The patch that the binder covers on DUF4826 domain-containing protein, from Gammaproteobacteria, mixes three kinds of surface. Greasy side chains offer something to bury, a scattering of acidic residues invites positive charge, and a loop presents exposed backbone that can accept or donate hydrogen bonds. The binder is a nanobody, a single antibody domain that makes contact mainly through three loops, CDR1, CDR2 and CDR3. Both chains are numbered sequentially from their first residue.

Target sequence: MNEAVKMTEEQQQQWIREQYQTATKYLAEKGIVTNSVKTEDSRYLVPLLALWKLTSLEGKSYWVLCGDLPSDHSSAEVATNARDALRHFSLKWQMQAENLLQAKSEEQHDFAQLLIGRAEGLYKLYEDESLWQAK

Starting nanobody sequence: DVQLQESGGGLVQAGGSLRLSCAASGSIFNLYLMGWWRQAPGKEREFVARIRKSGITELADSVKGRFTISIDSAENTLALQMNRLKPEDTAVYYCFALDLNKYWGQGTQVTVSS

The two are predicted to dock like this:
């Protein structure tokens, strides 16, 4: 796979649509049926991640993270905007990794290291002021 | 809720080749990564190879240059091409997949005879 090829605007939009489908399927597997998307609150860093604010048929809203990382979700109440939602997932995954490191299994330690790496990546994005400035 | 099915194991002579496949229930392209671990009798399960959704791969040092991991998008499967097999490669090979949960296959036996 050659990721060096720069994506056209059309390719970026197609990637975003694919991530939306991924996010709704992810929620469906958790028993949550998506009714609508809050696109104004959602954020896309193509082709790394998409962070969706989705509302279920029952009226509850969720942050859903997908992309080149594990999919995850949390209640929309954990963060008021996408930037803070990234911080939330970074901390959540760091805590999960700490629990995995308590195991004696090499495979669980290996998973913990993968998760730490992705969590650190989310935190770096959260810290990058240029990504969150208007304009 | 992902179910994984391995195939392609068997008996092969040292120096030979074998291709393992792993099919997942649903689309494997929505998982963060997939890969292979193996376990020889009396030993702990060890990492063999993995591939992320982005296509980035990692192989254990013991198999670099001999094994190749790939995703076959047309068949919705993960593959492990094993070349120049050695008796030390004899093990049960487990397919795994990862989102925030881990999913394991039932395993397939690979036996490399001298």
């Amino acid at each position: 796979m050659n990721e060096a090829v720069k994506m056209t605007e059309e390719q970026q939009q197609q990637w975003i649509r694919e991530q939306y489908q991924t996010a709704t399927k992810y929620l469906a597997e958790k028993g949550i049926v998506t009714n609508s998307v809050k696109t104004e609150d959602s954020r896309y860093l193509v082709p790394l991640l998409a962070l969706w604010k989705l509302t279920s048929l029952e009226g509850k809203s969720y942050w859903v993270l997908c992309g080149d990382l594990p999919s995850d979700h949390s209640s929309a109440e954990v963060a008021t905007n996408a930037r803070d939602a990234l911080r939330h997932f970074s901390l959540k995954w760091q805590m999960q990794a700490e629990n995995l490191l308590q195991a004696k299994s090499e495979e669980q330690h290996d998973f913990a290291q993968l998760l730490i790496g992705r969590a650190e990546g989310l935190y770096k994005l959260y810290e990058d002021e240029s990504l969150w400035q208007a304009k | 809720d992902v179910q994984l099915q391995e195939s392609g194991g068997g008996l092969v002579q040292a120096g030979g080749s074998l291709r393992l496949s792993c099919a997942a229930s649903g689309s494997i392209f929505n998982l963060y990564l997939m890969g292979w671990w193996r376990q020889a009798p009396g030993k702990e399960r060890e990492f063999v190879a993995r591939i992320r959704k982005s296509g980035i791969t990692e192989l254990a040092d013991s198999v670099k240059g001999r094994f190749t991991i790939s995703i076959d998008s047309a068949e919705n499967t993960l593959a492990l091409q094993m070349n120049r097999l050695k008796p030390e490669d004899t093990a049960v090979y487990y397919c795994f997949a990862l989102d925030l949960n881990k999913y394991w296959g039932q395993g397939t036996q690979v036996t490399v005879s001298s």

On the target, helices supplied K25, Y26, E29, W93, E107, D110, F111, L114 and R118, while the loop from G67 to S71 formed a neighboring rim. In the starting design, Y32 in CDR1 lay against that rim. R50 and R52 in CDR2 paired with the target's D110 and D68, and L98 and L100 in CDR3 covered greasy surface. Framework residues W37 and W104 rested on E107.

The structures and the rankings below all came from computer prediction; nothing was measured, so they are best read as reasonable guesses. Each round changed the best design so far, called the parent.

**Round 1: positions 26, 51 and 53**

Three mutations were made together: G to E at position 26 in CDR1, and I to W at position 51 and K to Y at position 53 in CDR2. In the parent, G26 and I51 had no steady contact with the target, while the K53 side chain hydrogen-bonded to the backbone of the target's G67.

The variant ranked far worse, and the parent was kept. The model could not place it with confidence, so no new contacts can be read. Y lacks the positive charge of K, and W is much bulkier than I, but the round cannot say which mutation did the damage.

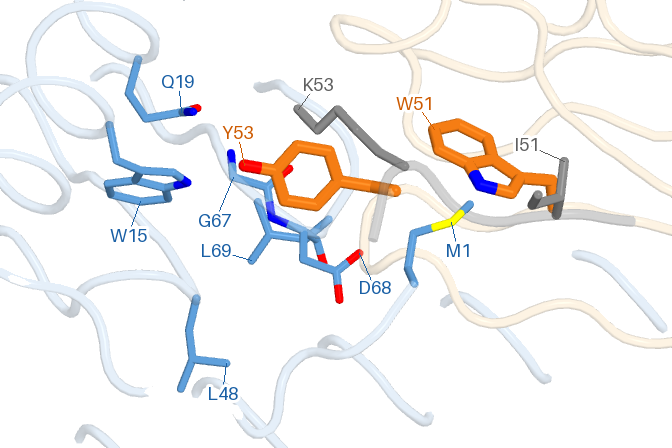
K53Y and I51W in orange over the old side chains in gray, with the target's M1, W15, Q19, L48, G67, D68 and L69 in blue; the variant is laid onto the parent's pose. Dashes in these pictures mark polar contacts in a single prediction; the text goes by what most predictions agree on, which may be fewer bonds.

**Round 2: positions 32, 54 and 98**

This round combined Y to L at position 32 in CDR1, S to P at position 54 in CDR2 and L to I at position 98 in CDR3. All three sites were in use. Y32 packed against the target's D68, L69, P70 and R118, S54 hydrogen-bonded to D68, and L98 packed on F111.

Predicted binding was far weaker, and the parent stayed in place. Again no trustworthy placement emerged. L has neither the aromatic ring nor the hydroxyl of Y, and P cannot replace the hydroxyl of S, so lost contacts at the rim are a plausible cause, though the three changes cannot be separated.

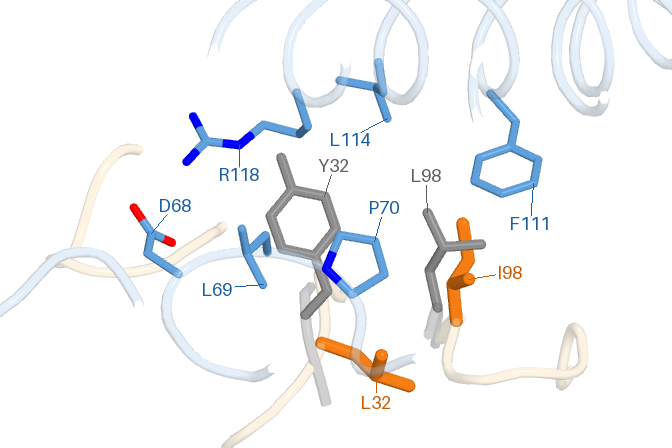
Y32L and L98I, laid onto the parent's pose, near the target's D68, L69, P70, F111, L114 and R118.

**Round 3: position 29**

A single mutation, F to S at position 29 in CDR1, replaced a large greasy ring with a small polar side chain. F29 had made no steady contact with the target.

Predicted affinity was essentially unchanged, so the parent was not replaced. S29 only grazed the target's T22. The simplest inference is that F29 had contributed little to the interface, leaving little to lose.

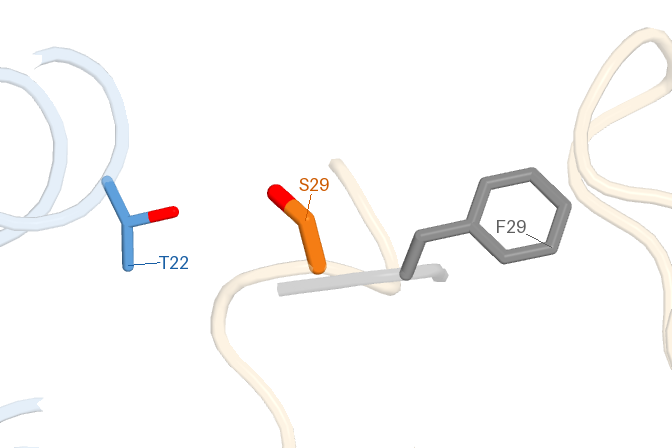
F29S beside the target's T22.

**Round 4: positions 29 and 99**

F to S at position 29 was tried again, this time with D to G at position 99 in CDR3. F29 still had no steady contact in the parent, and D99 only brushed the target's P70 and F111.

The pair ranked better and became the new parent. S29 now packed on the target's K25 and Y26, its side chain hydrogen-bonded to E29, and its backbone hydrogen-bonded to E29 and S71. G99 touched P70 only lightly. Elsewhere, L98 gained packing on L114, and the backbone of L100 gained a hydrogen bond to Q96. Since the S mutation alone had changed little, the gain appeared only once G99 was present. G is small and flexible, which may have let the loops settle closer, but G99 was never tested by itself.

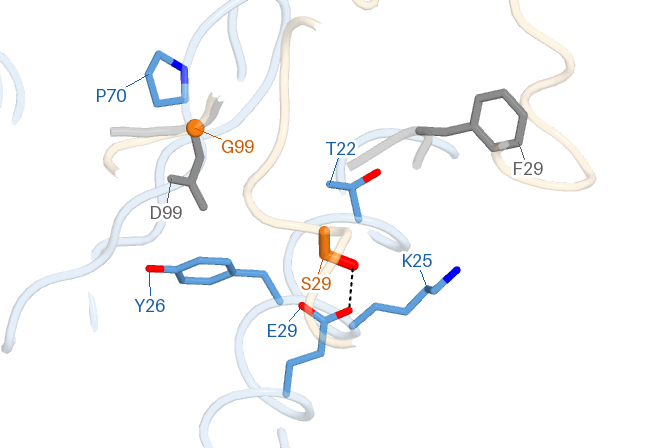
F29S and D99G near the target's T22, K25, Y26, E29 and P70, with the old binder laid onto the new pose.

**Round 5: positions 26, 54 and 56**

The mutations were G to R at position 26 in CDR1, with S to N at position 54 and I to T at position 56 in CDR2. G26 lightly touched the target's E29, S54 hydrogen-bonded to D68, and I56 made slight contact with D68.

Predicted affinity fell, and the parent was retained. R26 did pack on E29, its opposite in charge, but N54 and T56 held no steady contact. The binder also shifted: Y32 moved onto F111 and L114, L33 reached E107, and S29 lost its packing on K25 and Y26 along with its backbone bond to E29. One new contact with an acid apparently did not repay those losses, although no single mutation can be blamed.

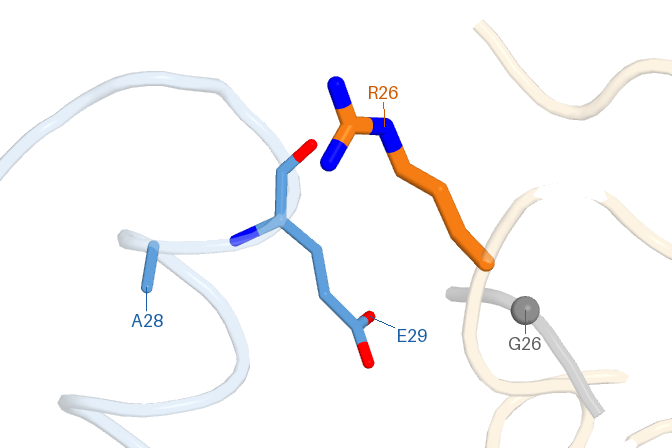
G26R near the target's A28 and E29.

**Round 6: positions 54 and 102**

Here S became T at position 54 in CDR2, and K became Y at position 102 in CDR3. S54 was hydrogen-bonded to the target's D68, and K102 packed on Q108 and F111.

The double mutant ranked worse and was dropped. T54 lost D68 even though it kept a hydroxyl, and Y102 packed on Q108 but no longer on F111. The pose moved as well. N30 gained a hydrogen bond to the backbone of S71, while Y32 gave up L69 for F111, and S29 lost Y26 and its backbone bond to S71. The extra bulk of T may have been unwelcome beside D68, but the shift involved both loops and leaves the cause open.

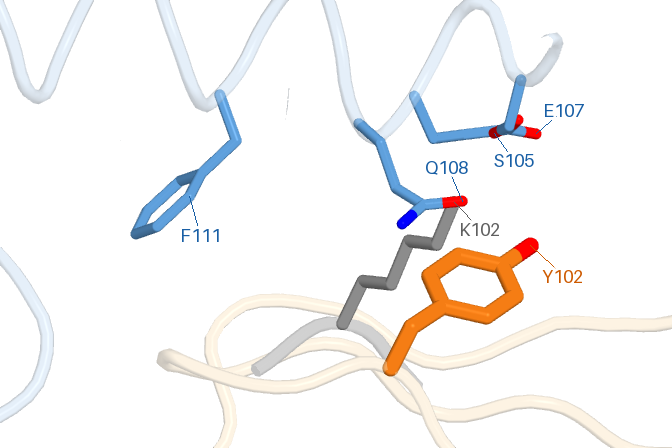
K102Y near the target's S105, E107, Q108 and F111.

**Round 7: position 98**

One mutation was made in CDR3, L to V at position 98, trading a greasy side chain for a slightly smaller one. L98 had packed on the target's F111 and L114.

The variant was predicted to bind better, and it became the parent. V98 kept F111 but gave up L114. Contacts alone therefore do not explain the improvement. A more compact side chain may simply have fitted better here.

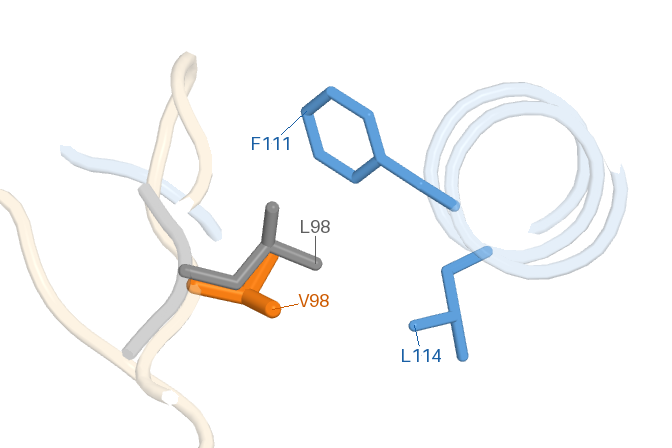
L98V between the target's F111 and L114.

**Round 8: positions 29, 32 and 100**

Three mutations arrived together: S to N at position 29 and Y to N at position 32, both in CDR1, and L to F at position 100 in CDR3. S29 held K25, Y26, E29 and S71 on the target, Y32 covered D68, L69, P70 and R118, and L100 packed on P70, D72 and W93 with a backbone hydrogen bond to Q96.

Predicted binding was much weaker, so the parent stood. N29 had no steady contact, and N32 touched only F111. F100 did find a broad greasy footing, on P70, W93, Q96, F111 and L115, but the pose had shifted, and N30 lost its backbone pairing with S71. Replacing the aromatic Y32 with a small polar residue probably weakened the hold on the rim, though the other two changes may share the blame.

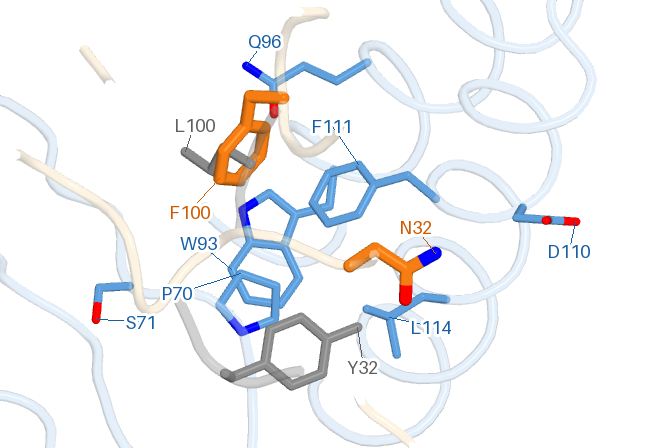
L100F and Y32N near the target's P70, S71, W93, Q96, D110, F111 and L114.

**Round 9: positions 33 and 102**

L to M at position 33 in CDR1 was paired with K to Q at position 102 in CDR3. L33 packed on the target's L114. K102 formed a salt bridge with E107 and packed on F111.

The variant ranked far worse, and the parent did not change. No dependable pose was found. Q is polar but uncharged, so it could not keep the salt bridge with E107. That is a likely factor, yet M33 was not tested apart from it.

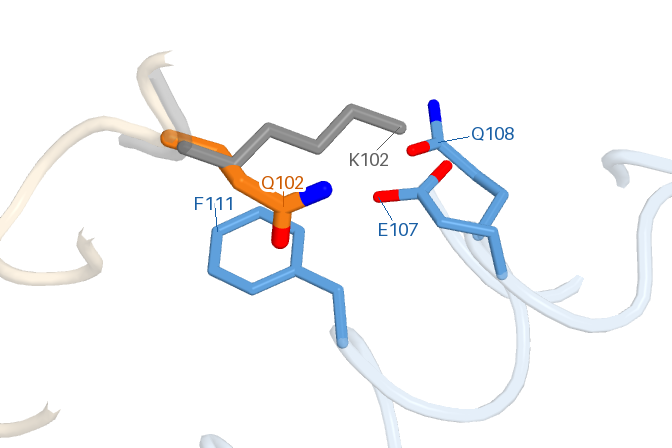
K102Q, laid onto the parent's pose, near the target's E107, Q108 and F111.

**Round 10: positions 32 and 50**

Y to M at position 32 in CDR1 was joined by R to N at position 50 in CDR2. Y32 lay across the target's D68, L69, P70 and R118, while R50 made a salt bridge with D110 and packed on L114.

Predicted affinity dropped sharply, and the pair was discarded. The model had no confidence in where the variant sat. M is greasy but not aromatic, and N carries no charge to pair with D110, so either loss could have mattered.

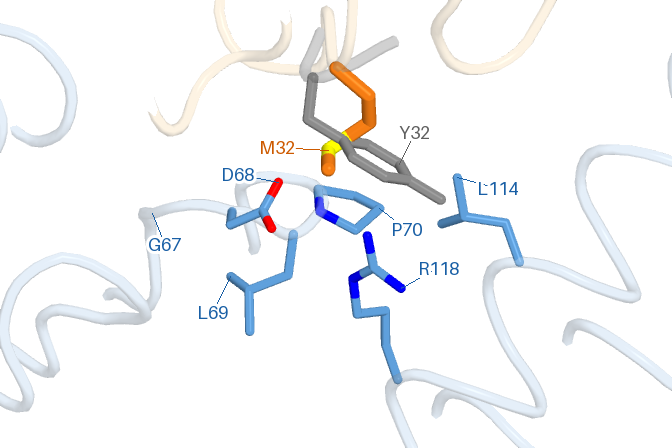
Y32M near the target's G67, D68, L69, P70, L114 and R118.

**Round 11: position 52**

R to A at position 52 in CDR2 was tested alone. R52 formed a salt bridge with the target's D68, although it also sat near R118, which carries the same charge.

The mutation ranked far worse, leaving the parent as it was. The predicted placement was no longer reliable. With nothing else altered, the result can be laid to this position: A has no charge, and losing the partnership with D68 evidently outweighed any relief from R118.

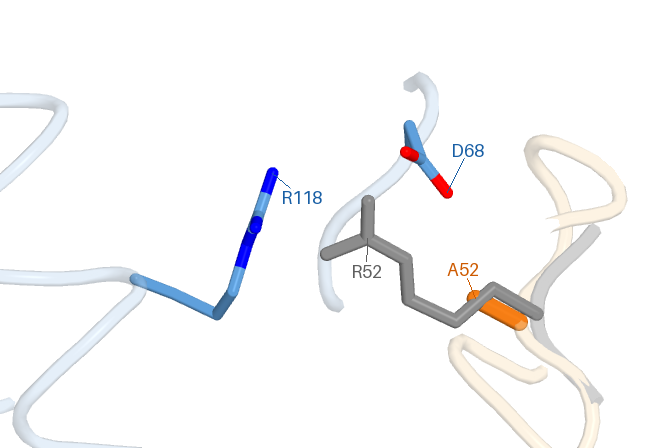
R52A, laid onto the parent's pose, near the target's D68 and R118.

**Round 12: positions 33 and 50**

L became K at position 33 in CDR1, and R became P at position 50 in CDR2. L33 packed on the target's L114, and R50 combined a salt bridge to D110 with packing on that same L114.

The variant was predicted to bind far worse and was not carried forward. Once more there was no pose to trust. P removes the charge that met D110, and K puts a charge where a greasy residue had faced L114. Both are poor exchanges on paper, and the round does not divide the loss between them.

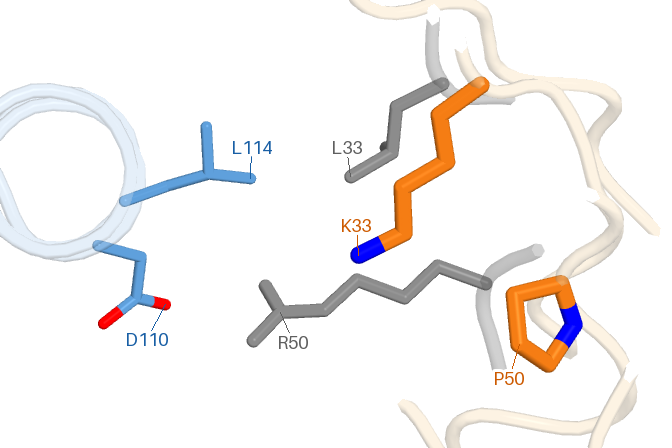
R50P and L33K near the target's D110 and L114.

**Round 13: position 30**

The only mutation was N to Y at position 30 in CDR1. N30 packed on the target's Y26 and shared a backbone-to-backbone hydrogen bond with S71.

Predicted binding came out far weaker, and the parent remained. Y30 packed on E29 instead, losing both earlier contacts. S27 gained a hydrogen bond to E29, but S29 lost its packing on Y26, its side-chain bond to E29 and its backbone bond to S71. The large ring was probably too bulky for this close stretch of CDR1.

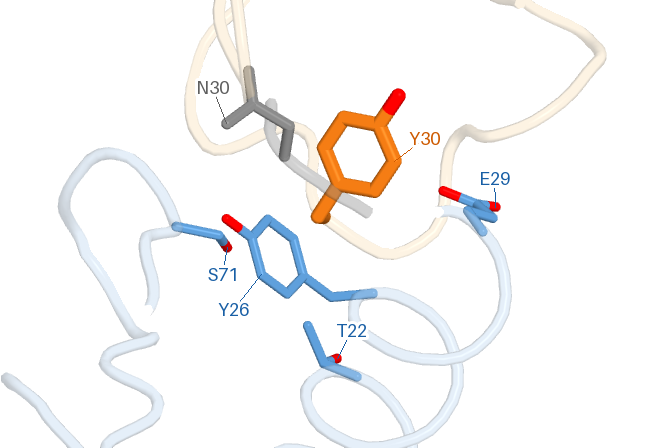
N30Y near the target's T22, Y26, E29 and S71.

**Round 14: positions 26, 29 and 98**

The mutations were G to W at position 26 and S to T at position 29 in CDR1, and V to Y at position 98 in CDR3. G26 barely met the target's E29, S29 held K25, Y26, E29 and S71, and V98 packed on F111.

The triple mutant ranked far worse, and the parent was kept. W26 packed on E29, and Y98 kept F111 while its side chain hydrogen-bonded to the backbone of E107. T29, however, only skimmed T22, N30 lost its backbone pairing with S71, and L33 left L114. Added bulk probably disturbed CDR1, but the three mutations cannot be told apart.

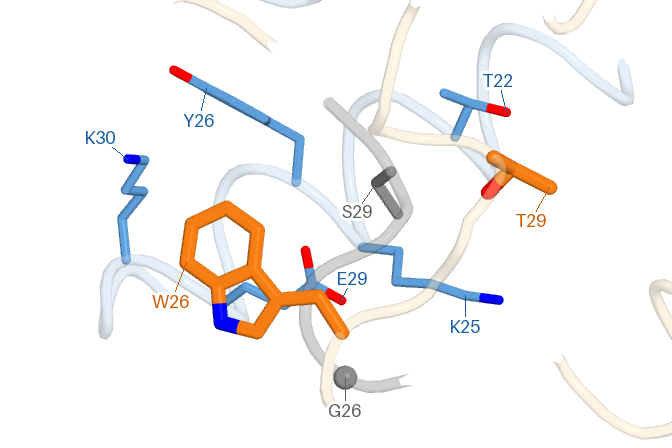
S29T and G26W near the target's T22, K25, Y26, E29 and K30.

**Round 15: positions 27, 28 and 30**

Three neighbors in CDR1 changed: S to H at position 27, I to L at position 28 and N to T at position 30. S27 packed on the target's E29, I28 barely reached it, and N30 packed on Y26 with its backbone paired to S71.

The variant ranked better and became the parent. H27 and L28 kept the contacts of their predecessors. T30 kept those of N30 and added a hydrogen bond from its side chain to the backbone of S71. That added bond is a reasonable explanation, but H27 and L28 may also have helped.

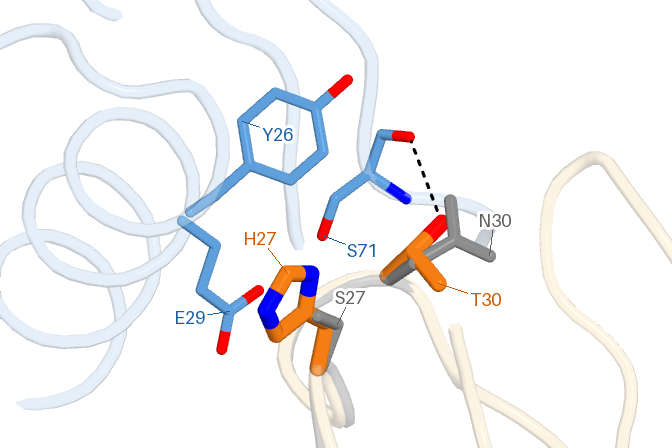
N30T and S27H near the target's Y26, E29 and S71.

**Round 16: positions 100 and 102**

Both mutations were in CDR3: L to Q at position 100 and K to R at position 102. L100 packed on the target's P70, D72 and W93 and had a backbone hydrogen bond to Q96. K102 made a salt bridge with E107, hydrogen-bonded to Q108 and packed on F111.

Predicted affinity was far lower, and the parent was retained. Q100 hydrogen-bonded to the backbone of S71 and packed on D72, but lost P70, W93 and Q96. R102 kept E107 and F111 without the bond to Q108. Putting a polar side chain where a greasy one had covered W93 is the likelier weakness, although R102 was not tested alone.

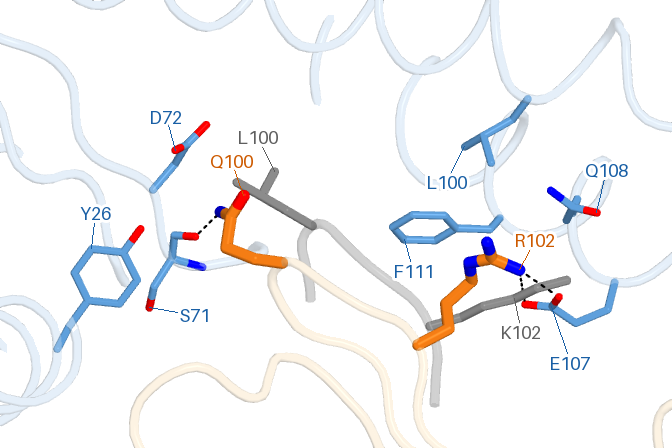
L100Q and K102R near the target's Y26, S71, D72, L100, E107, Q108 and F111.

**The best design and what this target wants**

The best design overall was the one from round 15, which ranked far better than the start. It carries H27, L28, S29, T30, V98 and G99.

Final nanobody sequence: DVQLQESGGGLVQAGGSLRLSCAASGHLSTLYLMGWWRQAPGKEREFVARIRKSGITELADSVKGRFTISIDSAENTLALQMNRLKPEDTAVYYCFAVGLNKYWGQGTQVTVSS

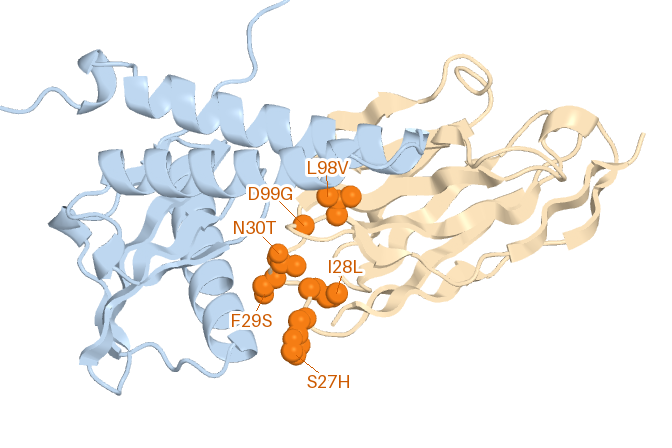
The whole final complex, target in pale blue and binder in pale orange, with the side chains that differ from the start shown as orange spheres.

The predictions favor positive charge in CDR2. R52, facing the target's D68, has the firmest support, because its loss was tested alone. R50, facing D110, fits the same pattern, but both of its replacements came with other mutations. S54 also seems worth keeping: P, N and T there all appeared in designs that ranked worse, always in company.

In CDR1, they favor small polar residues at 29 and 30, close to Y26, E29 and S71. Y at 30 failed by itself, while T at 30 arrived in a successful group. S29 did little until G99 joined it, and N or T at 29 appeared only in weaker combinations. An aromatic Y at 32 suits the rim around L69 and P70, and a greasy L at 33 suits L114, with the same caution about combined mutations.

In CDR3, a compact greasy residue works best at 98, where V outranked L in a direct test. L remains the better-supported choice at 100, and K at 102, where it meets E107; their replacements all came in combinations.

The things to avoid are removing the positive charges that face the acids, placing bulk at position 30, and trusting a single new contact when the rest of the pose has moved. Large or charged residues at 26 are also doubtful, since every design that carried one ranked worse, though never on that change alone.